Interviewer: The target is the transcription antitermination protein NusB from Xanthomonas campestris pv. campestris: MSKPGGHARHGRRDGIDPVLRSRARRRALQAVYAWQIAGGFAKQVIAQFAHEQAHEVADLAYFESLVEGVLSNRSELDTALTPYLDRGVEEVDAIERAVLRLAAYELLYRQDVPYRVVINEAIETAKRFGSEHGHTYVNGVLDRAAVEWRKMESGASGA

The starting design is a 64-residue minibinder: MSVFDKLTPDQKRHIIQFVILLGDLFSISKLKELASKAAGVDLPSLSDEEFEELKAKAKEVHDQ

Backbone model:
């Protein structure tokens, strides 16, 4: 039974297992990366990944929201990221670019996800799949962006 | 000399990133197409065996 008062000490806010959410995030990254390479092919990749995730409805909903959110808001995400980049978005290596777009979507549109979770997952993904220094670059960009995009959460609480 | 060893340093990096992220998700025909776009190299002309060797080498280098 869940505890009265909202579940804070368990680290779960939406009833979604963190492992399942992390897996959905990795799948979303793969879909976004494939979309960056192939464009229209990404819709087939999204459909394939959604089919594979059908057995876990909450995981599927999270995956779908991430992929659709990034693809539908690419222009807005790129514009929001640009002040924090040292080069054009398309000049960022493809894996770091996908990581940044996905993290930007979560930071801007999924305020129910703690910003440290978003940043830590992005750094781990960049370490695993990106270039040797890519995770340091990703960390610097997202730390600066989160100061502005998540002011209440990243600073002292309240007004 | 393997196909991987003939790639430029940038092409190697892109192939490694591609293989690690997507290498297990698609048919070999689709992987060749996507990898070619990712690295800017004509990979569909490789045999399936040559491409699997390329994947294996990329994974080996990544794990080092």
């Amino acid at each position: 039974m869940s505890k009265p008062g909202g579940h804070a000490r368990h680290g779960r806010r939406d009833g979604i297992d963190p492992v399942l959410r992390s897996r959905a995030r990795r799948r979303a990254l793969q879909a976004v990366y494939a979309w960056q390479i192939a464009g229209g092919f990404a819709k087939q990749v999204i459909a394939q990944f959604a089919h594979e995730q059908a057995h876990e409805v909450a995981d599927l909903a999270y995956f779908e929201s991430l992929v659709e959110g990034v693809l539908s808001n690419r222009s807005e995400l790129d514009t929001a990221l640009t002040p924090y980049l040292d080069r054009g978005v398309e000049e960022v290596d493809a894996i770091e670019r996908a990581v940044l777009r996905l993290a930007a979507y979560e930071l801007l549109y999924r305020q129910d996800v703690p910003y440290r979770v978003v940043i830590n997952e992005a750094i781990e993904t960049a370490k695993r799949f990106g270039s040797e220094h890519g995770h340091t670059y990703v960390n610097g960009v997202l730390d600066r962006a989160a100061v502005e995009w998540r002011k209440m959460e990243s600073g002292a609480s309240g007004a | 000399m393997s196909v991987f060893d003939k790639l430029t340093p940038d092409q190697k990096r892109h192939i490694i990133q591609f293989v690690i992220l997507l290498g297990d998700l698609f048919s070999i025909s689709k992987l060749k197409e996507l990898a070619s776009k990712a690295a800017g190299v004509d990979l569909p002309s490789l045999s399936d065996e040559e491409f699997e060797e390329l994947k294996a080498k990329a994974k080996e280098v990544h794990d080092q």

Where do they meet?

Designer: On a mostly helical surface of the target. The binder's first helix lies against target Gln30, Tyr33, Ala34, Ile95 and Phe129, and reaches Asp93 in a target loop. The binder loop that follows meets target Gln48 and Phe49, and the second helix rests on target Ile37. All structures and binding changes here are computed, and none is confirmed by measurement.

Interviewer: What happens with arginine in place of the binder's Leu22, glutamate in place of Lys37 and lysine in place of His62?

Designer: Leu22 sits against target Gln30, Tyr33 and Ala34, Lys37 leans on target Ile37, and His62 grazes target Arg128. The variant is predicted to bind far more weakly, with no reliable placement on the target. Burying a charge at position 22 may be costly, though any of the mutations could contribute.

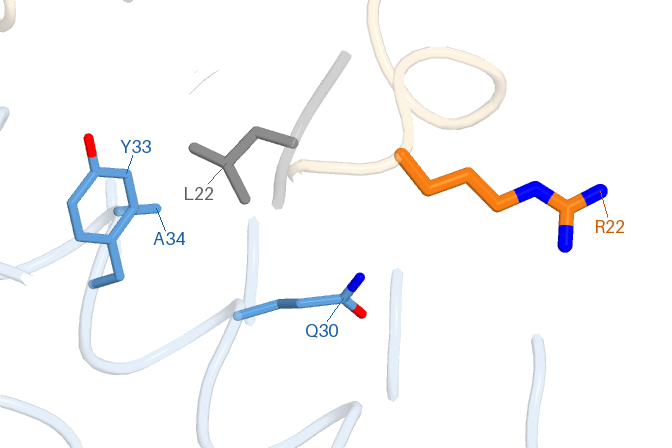
Arginine in place of Leu22, overlaid on the parent's pose near target Gln30, Tyr33 and Ala34, with the old side chain gray, the new one orange and target residues blue. Here and below, any dashes link polar atoms that lie close in one sampled model; the text counts only contacts that most of the models share.

Interviewer: How about leucine in place of the binder's Gln17, with methionine in place of Lys37?

Designer: Gln17 hydrogen-bonds to target Asp93 and touches Ile95, while Lys37 contacts target Ile37. Predicted affinity decreases sharply. Leu17 reaches target Ile95 and Phe129 but cannot make the side-chain hydrogen bond, and Met37 only brushes target Ile37. The added nonpolar contact probably doesn't repay those losses.

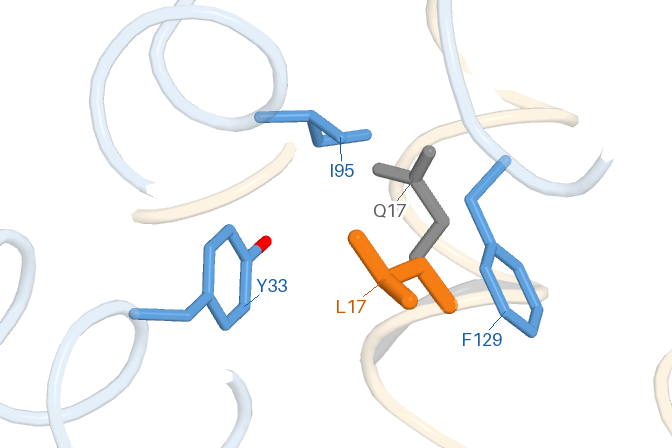
Leucine in place of Gln17 near target Tyr33, Ile95 and Phe129, with the parent overlaid on the variant's pose.

Interviewer: And valine in place of the binder's Leu21, with phenylalanine in place of His62?

Designer: Leu21 nestles among target Gln30, Tyr33, Ile95 and Phe129, with a backbone hydrogen bond to Gln30. His62, in the third helix, hardly meets the target. This pair is predicted to strengthen binding and becomes the parent sequence. Val21 keeps those contacts, and Phe62 makes no lasting ones. Binder Phe18 gains a backbone hydrogen bond to target Tyr33, and binder Lys30 reaches target Gln48. The smaller valine may let the helix seat better, but the mutations aren't separated.

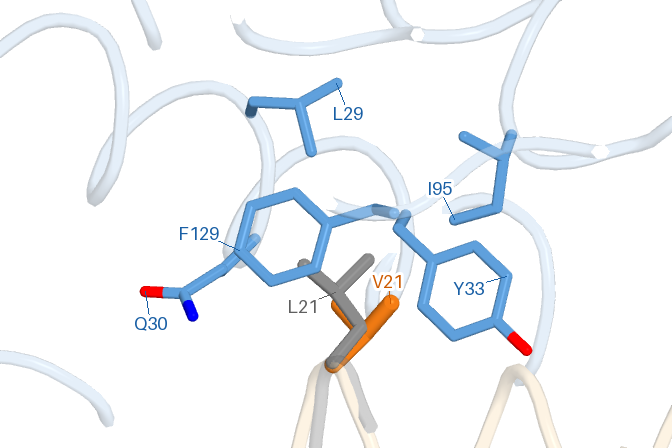
Valine in place of Leu21 among target Leu29, Gln30, Tyr33, Ile95 and Phe129.

Interviewer: What about proline in place of the binder's Met1 and valine in place of Phe18?

Designer: Met1 has no persistent target contact, and Phe18 has that backbone bond to target Tyr33. Predicted affinity increases, so both mutations join the parent sequence. Val18 keeps the bond and also packs against the tyrosine, which binder Gln17 now hydrogen-bonds to as well. A compact side chain plausibly fits better beside the ring. Pro1 stays off the interface, though I can't exclude an effect from it.

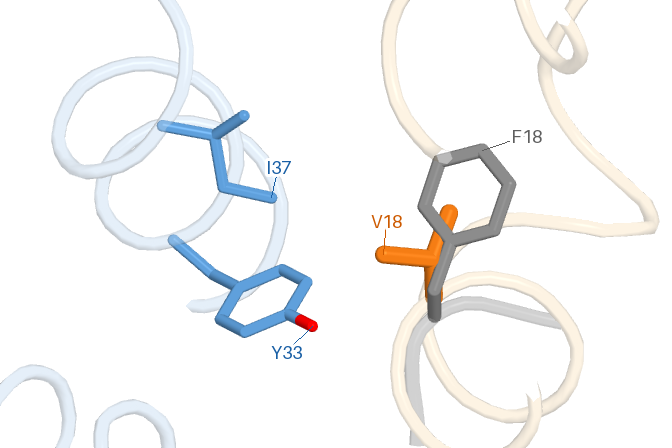
Valine in place of Phe18 beside target Tyr33 and Ile37.

Interviewer: Suppose there is valine in place of the binder's His14 and alanine in place of Val18.

Designer: His14 skims target Tyr33, while Val18 both packs and bonds there. The change is computed to be strongly unfavorable. Val14 still skims the ring and Ala18 still rests on it, but the backbone bond goes and the binder shifts. Binder Leu22 loses target Gln30, and binder Phe26 loses target Glu52. Alanine may be too small to hold the helix in position.

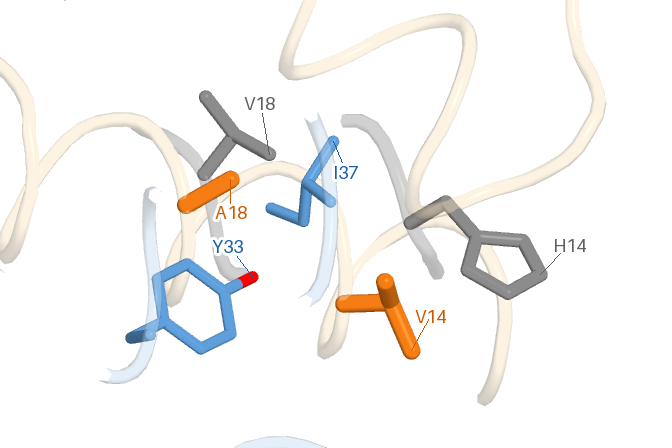
Alanine in place of Val18 and valine in place of His14, with target Tyr33 and Ile37.

Interviewer: What does methionine in place of the binder's Phe26 do, alongside glutamate in place of Lys30?

Designer: Phe26, in the loop, lies against target Gln48, Phe49 and Glu52, and Lys30 just reaches Gln48. Predicted affinity is about the same, and the parent sequence stays. Met26 touches target Ala34, Gln48 and Phe49 lightly, Glu30 remains marginal, and binder Leu34 picks up target Ile37. Neither the ring nor the positive charge seems essential.

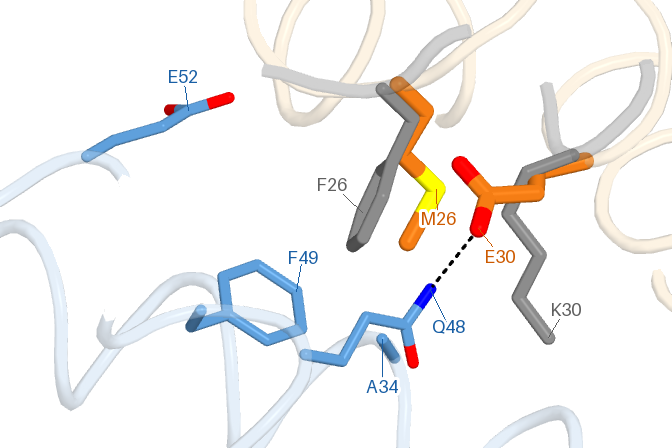
Methionine in place of Phe26 and glutamate in place of Lys30, with target Ala34, Gln48, Phe49 and Glu52.

Interviewer: Take leucine in place of the binder's Gln17 and glycine in place of Val21.

Designer: Gln17 bonds to target Tyr33 and Asp93, and Val21 fills the space between target Gln30, Tyr33, Ile95 and Phe129. These mutations are expected to hurt binding badly. Leu17 makes nonpolar contacts without those bonds, and Gly21 only grazes the target. The binder moves, its Arg13 reaching target Gly130 and Ser131 while its Val18, Leu22 and Leu25 each lose a contact. Glycine likely leaves a cavity and loosens the helix.

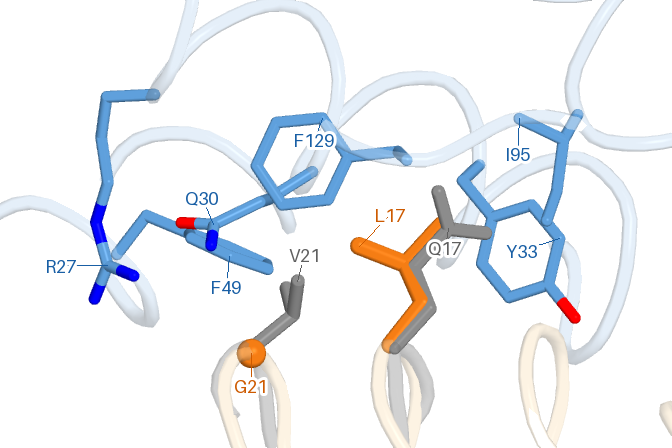
Leucine in place of Gln17 and glycine in place of Val21 near target Gln30, Tyr33, Ile95 and Phe129, with the parent overlaid on the variant's pose.

Interviewer: And arginine in place of the binder's Gln17, with lysine in place of Leu22?

Designer: Gln17 links target Tyr33 and Asp93, and Leu22 covers target Gln30, Tyr33 and Ala34. Binding is predicted to weaken greatly, and no trustworthy complex emerges. Arginine could in principle pair with Asp93, but two long, charged side chains probably suit this largely nonpolar patch poorly.

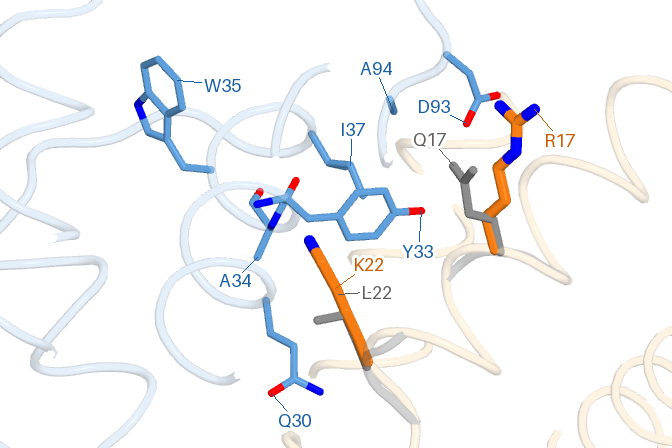
Arginine in place of Gln17 and lysine in place of Leu22, overlaid on the parent's pose near target Gln30, Tyr33, Ala34 and Asp93.

Interviewer: How does the binder fare with phenylalanine in place of Val18, serine in place of Phe26 and glutamine in place of Lys30?

Designer: Val18 holds target Tyr33, Phe26 covers target Gln48, Phe49 and Glu52, and Lys30 brushes Gln48. Predicted affinity decreases steeply. In a shifted pose, Phe18 scarcely meets Tyr33, Ser26 only grazes target Phe41, and Gln30 of the binder has no stable contact. Binder Gln17 and Val21 lose their hydrogen bonds. An earlier parent accommodated Phe18, so the loss of nonpolar bulk at position 26 may matter too.

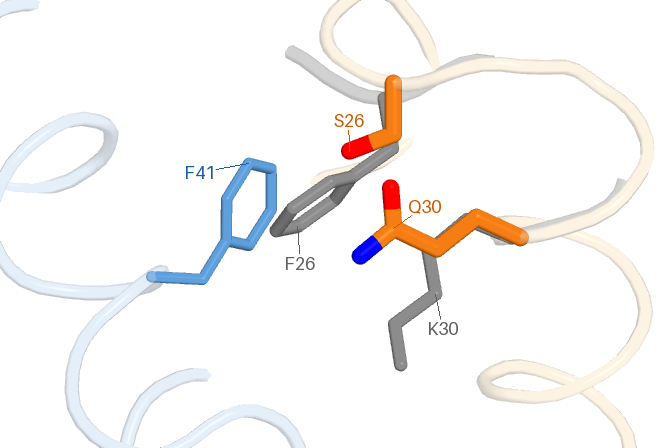
Serine in place of Phe26 and glutamine in place of Lys30 with target Phe41, the parent overlaid on the variant's pose.

Interviewer: What of phenylalanine in place of the binder's Val18, glutamine in place of Val21 and asparagine in place of Ser27?

Designer: Both valines contact target Tyr33, Val21 also meets Gln30, Ile95 and Phe129, and Ser27 skims target Glu52. The combination is computed to be highly unfavorable. Phe18 lies on target Tyr33 and Ile37, but Gln21 hardly engages and Asn27 makes no lasting contact. The binder shifts and its Gln17 loses both hydrogen bonds. A polar amide is probably a poor filling for the pocket at position 21.

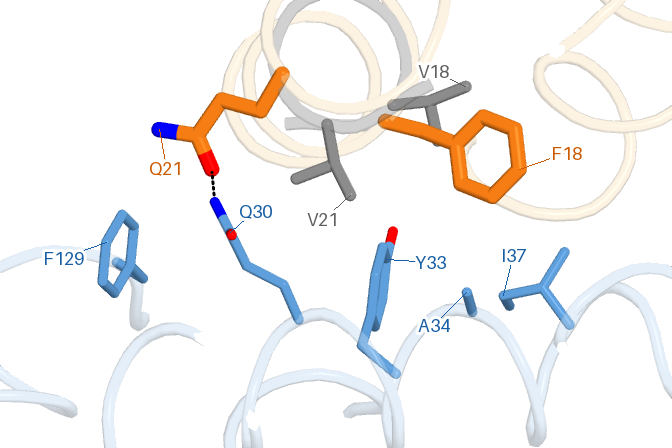
Glutamine in place of Val21 and phenylalanine in place of Val18 near target Gln30, Tyr33, Ile37 and Phe129, with the parent overlaid on the variant's pose.

Interviewer: Consider isoleucine in place of the binder's Gln17, glutamate in place of Leu25 and tyrosine in place of Lys37.

Designer: Gln17 bonds to target Tyr33 and Asp93, Leu25 lies against target Arg27, Gln30 and Phe49, and Lys37 now rests on target Ala38. This variant is predicted to bind much more weakly, and its position is uncertain. Isoleucine cannot make glutamine's bonds, and a charge beside target Phe49 may be unwelcome even with Arg27 nearby.

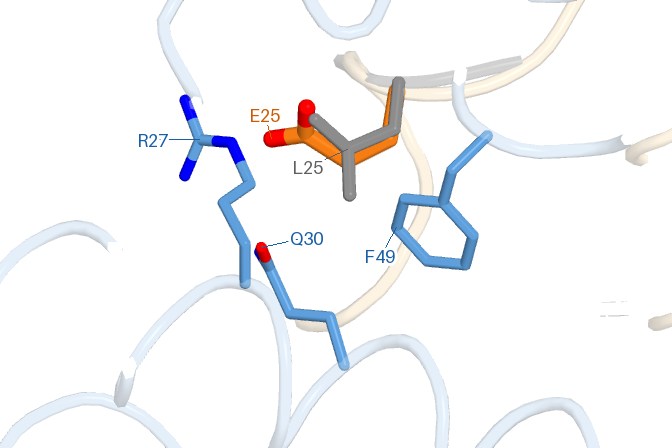
Glutamate in place of Leu25, overlaid on the parent's pose near target Arg27, Gln30 and Phe49.

Interviewer: And isoleucine in place of the binder's Leu25, leucine in place of Phe26 and valine in place of Pro44?

Designer: Leu25 and Phe26 both touch target Phe49, the first also meeting Arg27 and Gln30, the second Gln48 and Glu52. Pro44 has no regular target contact. The variant is predicted to bind more tightly and becomes the parent sequence. Ile25 keeps the same partners, Leu26 gives up Glu52, and Val44 stays off the interface. Binder Leu22 gains target Phe49, and binder Leu34 gains target Ile37. The reshaped loop may let its neighbors settle closer, though no single mutation can take the credit.

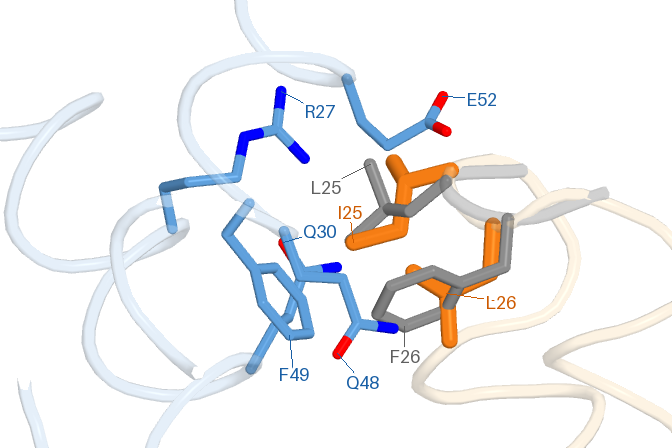
Isoleucine in place of Leu25 and leucine in place of Phe26, with target Arg27, Gln30, Gln48, Phe49 and Glu52.

Interviewer: What about tryptophan in place of the binder's Leu26 and glycine in place of its Ala38?

Designer: Leu26 contacts target Gln48 and Phe49, and binder Ala38 sits on target Ile37. The pair is expected to hurt binding. Trp26 lies against target Ala34 and Phe49, while Gly38 nearly loses Ile37. Binder Lys30 trades target Gln48 for a salt bridge with Glu52, and binder Leu22 loses target Ala34. The large ring may crowd Leu22, and glycine may weaken the second helix.

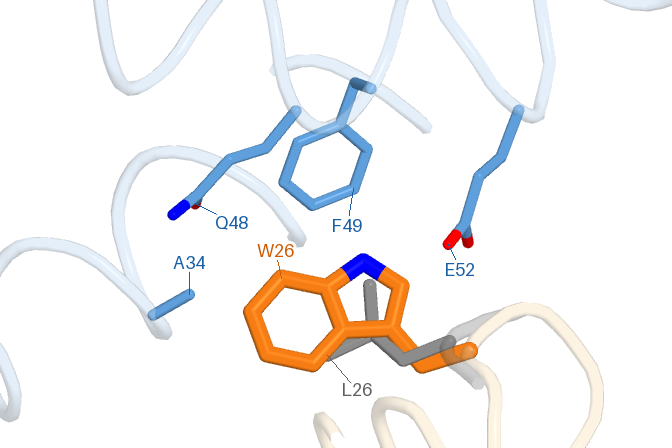
Tryptophan in place of Leu26 near target Ala34, Gln48, Phe49 and Glu52.

Interviewer: Suppose the binder has isoleucine in place of Gln17 and tyrosine in place of Ala38.

Designer: Gln17 bridges target Tyr33 and Asp93, and the alanine contacts target Ile37. Predicted affinity decreases dramatically, leaving no dependable pose. The glutamine's hydrogen bonds become impossible, and tyrosine may be too bulky against Ile37.

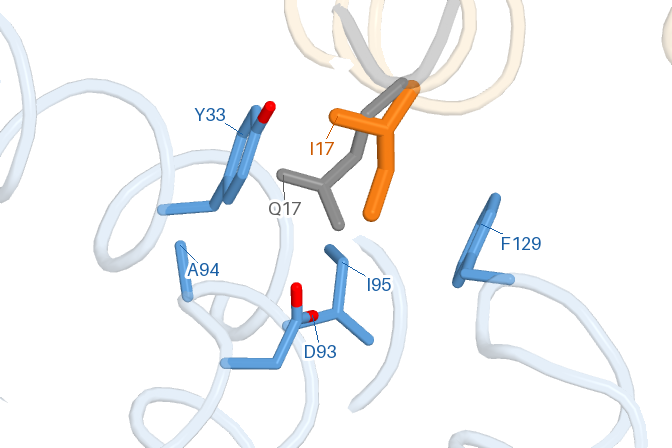
Isoleucine in place of Gln17, overlaid on the parent's pose near target Tyr33, Asp93, Ile95 and Phe129.

Interviewer: And glycine in place of the binder's Leu22, with arginine in place of its Ala38?

Designer: Leu22 spans target Gln30, Tyr33, Ala34 and Phe49, while the alanine meets target Ile37. The mutations are predicted to weaken binding severely, and the binder cannot be placed with confidence. Glycine removes a central nonpolar side chain, and arginine puts bulk and charge against an isoleucine. Either could be responsible.

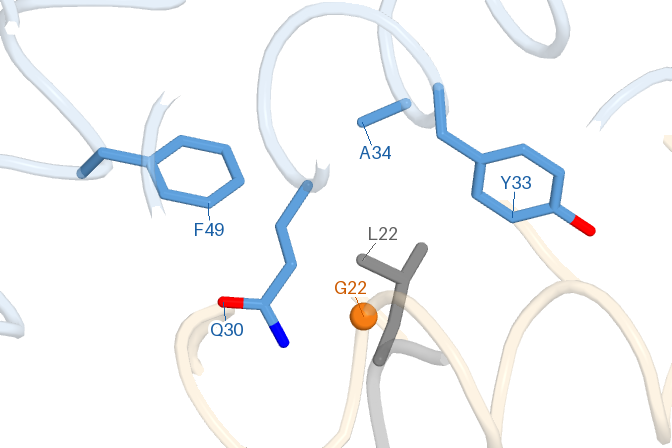
Glycine in place of Leu22, with target Gln30, Tyr33, Ala34 and Phe49.

Interviewer: How about methionine in place of the binder's Leu26 and isoleucine in place of Leu34?

Designer: Leu26 touches target Gln48 and Phe49, and Leu34 touches target Ile37. Predicted affinity is essentially unchanged, so the parent sequence stays. Met26 retains Phe49 and Ile34 retains Ile37, although binder Leu22 loses target Phe49 and binder Ile25 loses target Arg27. Both positions seem to tolerate similar nonpolar side chains.

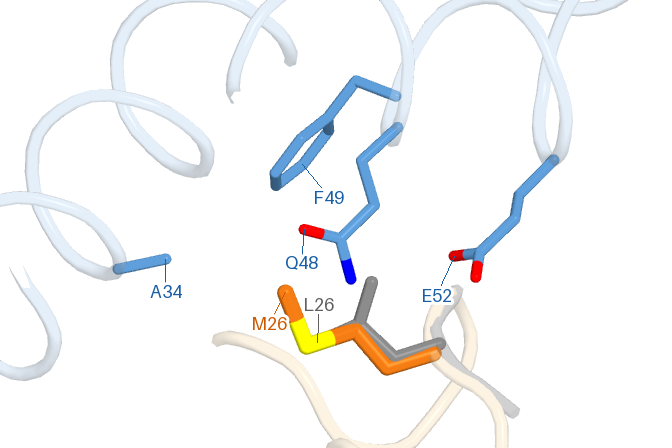
Methionine in place of Leu26 near target Ala34, Gln48, Phe49 and Glu52.

Interviewer: Which design comes out best overall?

Designer: The one carrying Pro1, Val18, Val21, Ile25, Leu26, Val44 and Phe62. It has a confidently modelled interface and is predicted to bind far more tightly than the starting design: PSVFDKLTPDQKRHIIQVVIVLGDILSISKLKELASKAAGVDLVSLSDEEFEELKAKAKEVFDQ

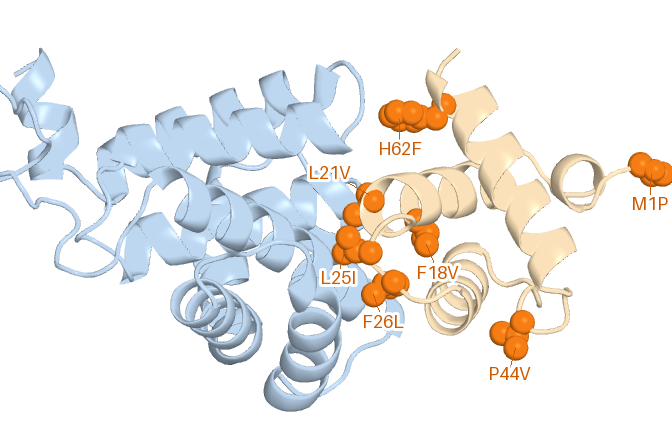
The whole final complex, with the target pale blue, the binder pale orange and side chains that differ from the start as orange spheres.

Interviewer: So what does this target want from a binder?

Designer: The predictions favor a helix with one polar anchor and a snug nonpolar face. Binder Gln17 is the anchor, bonding to target Tyr33 and Asp93. Valines at binder positions 18 and 21 fit against target Tyr33, with Val21 also reaching Ile95 and Phe129. Binder Leu22 covers target Gln30, Tyr33 and Ala34. In the loop, medium-sized nonpolar residues at 25 and 26 suit target Phe49, and binder Leu34 and a small Ala38 suit target Ile37.

The predictions argue against replacing the binder's Gln17, putting charge at 22 or 25, a polar residue at 21, or glycine at 21 or 22. They also discourage alanine at 18, serine or tryptophan at 26, and glycine or bulky residues at 38. Each of those mutations comes with others, so the overall pattern is firmer than the verdict on any one.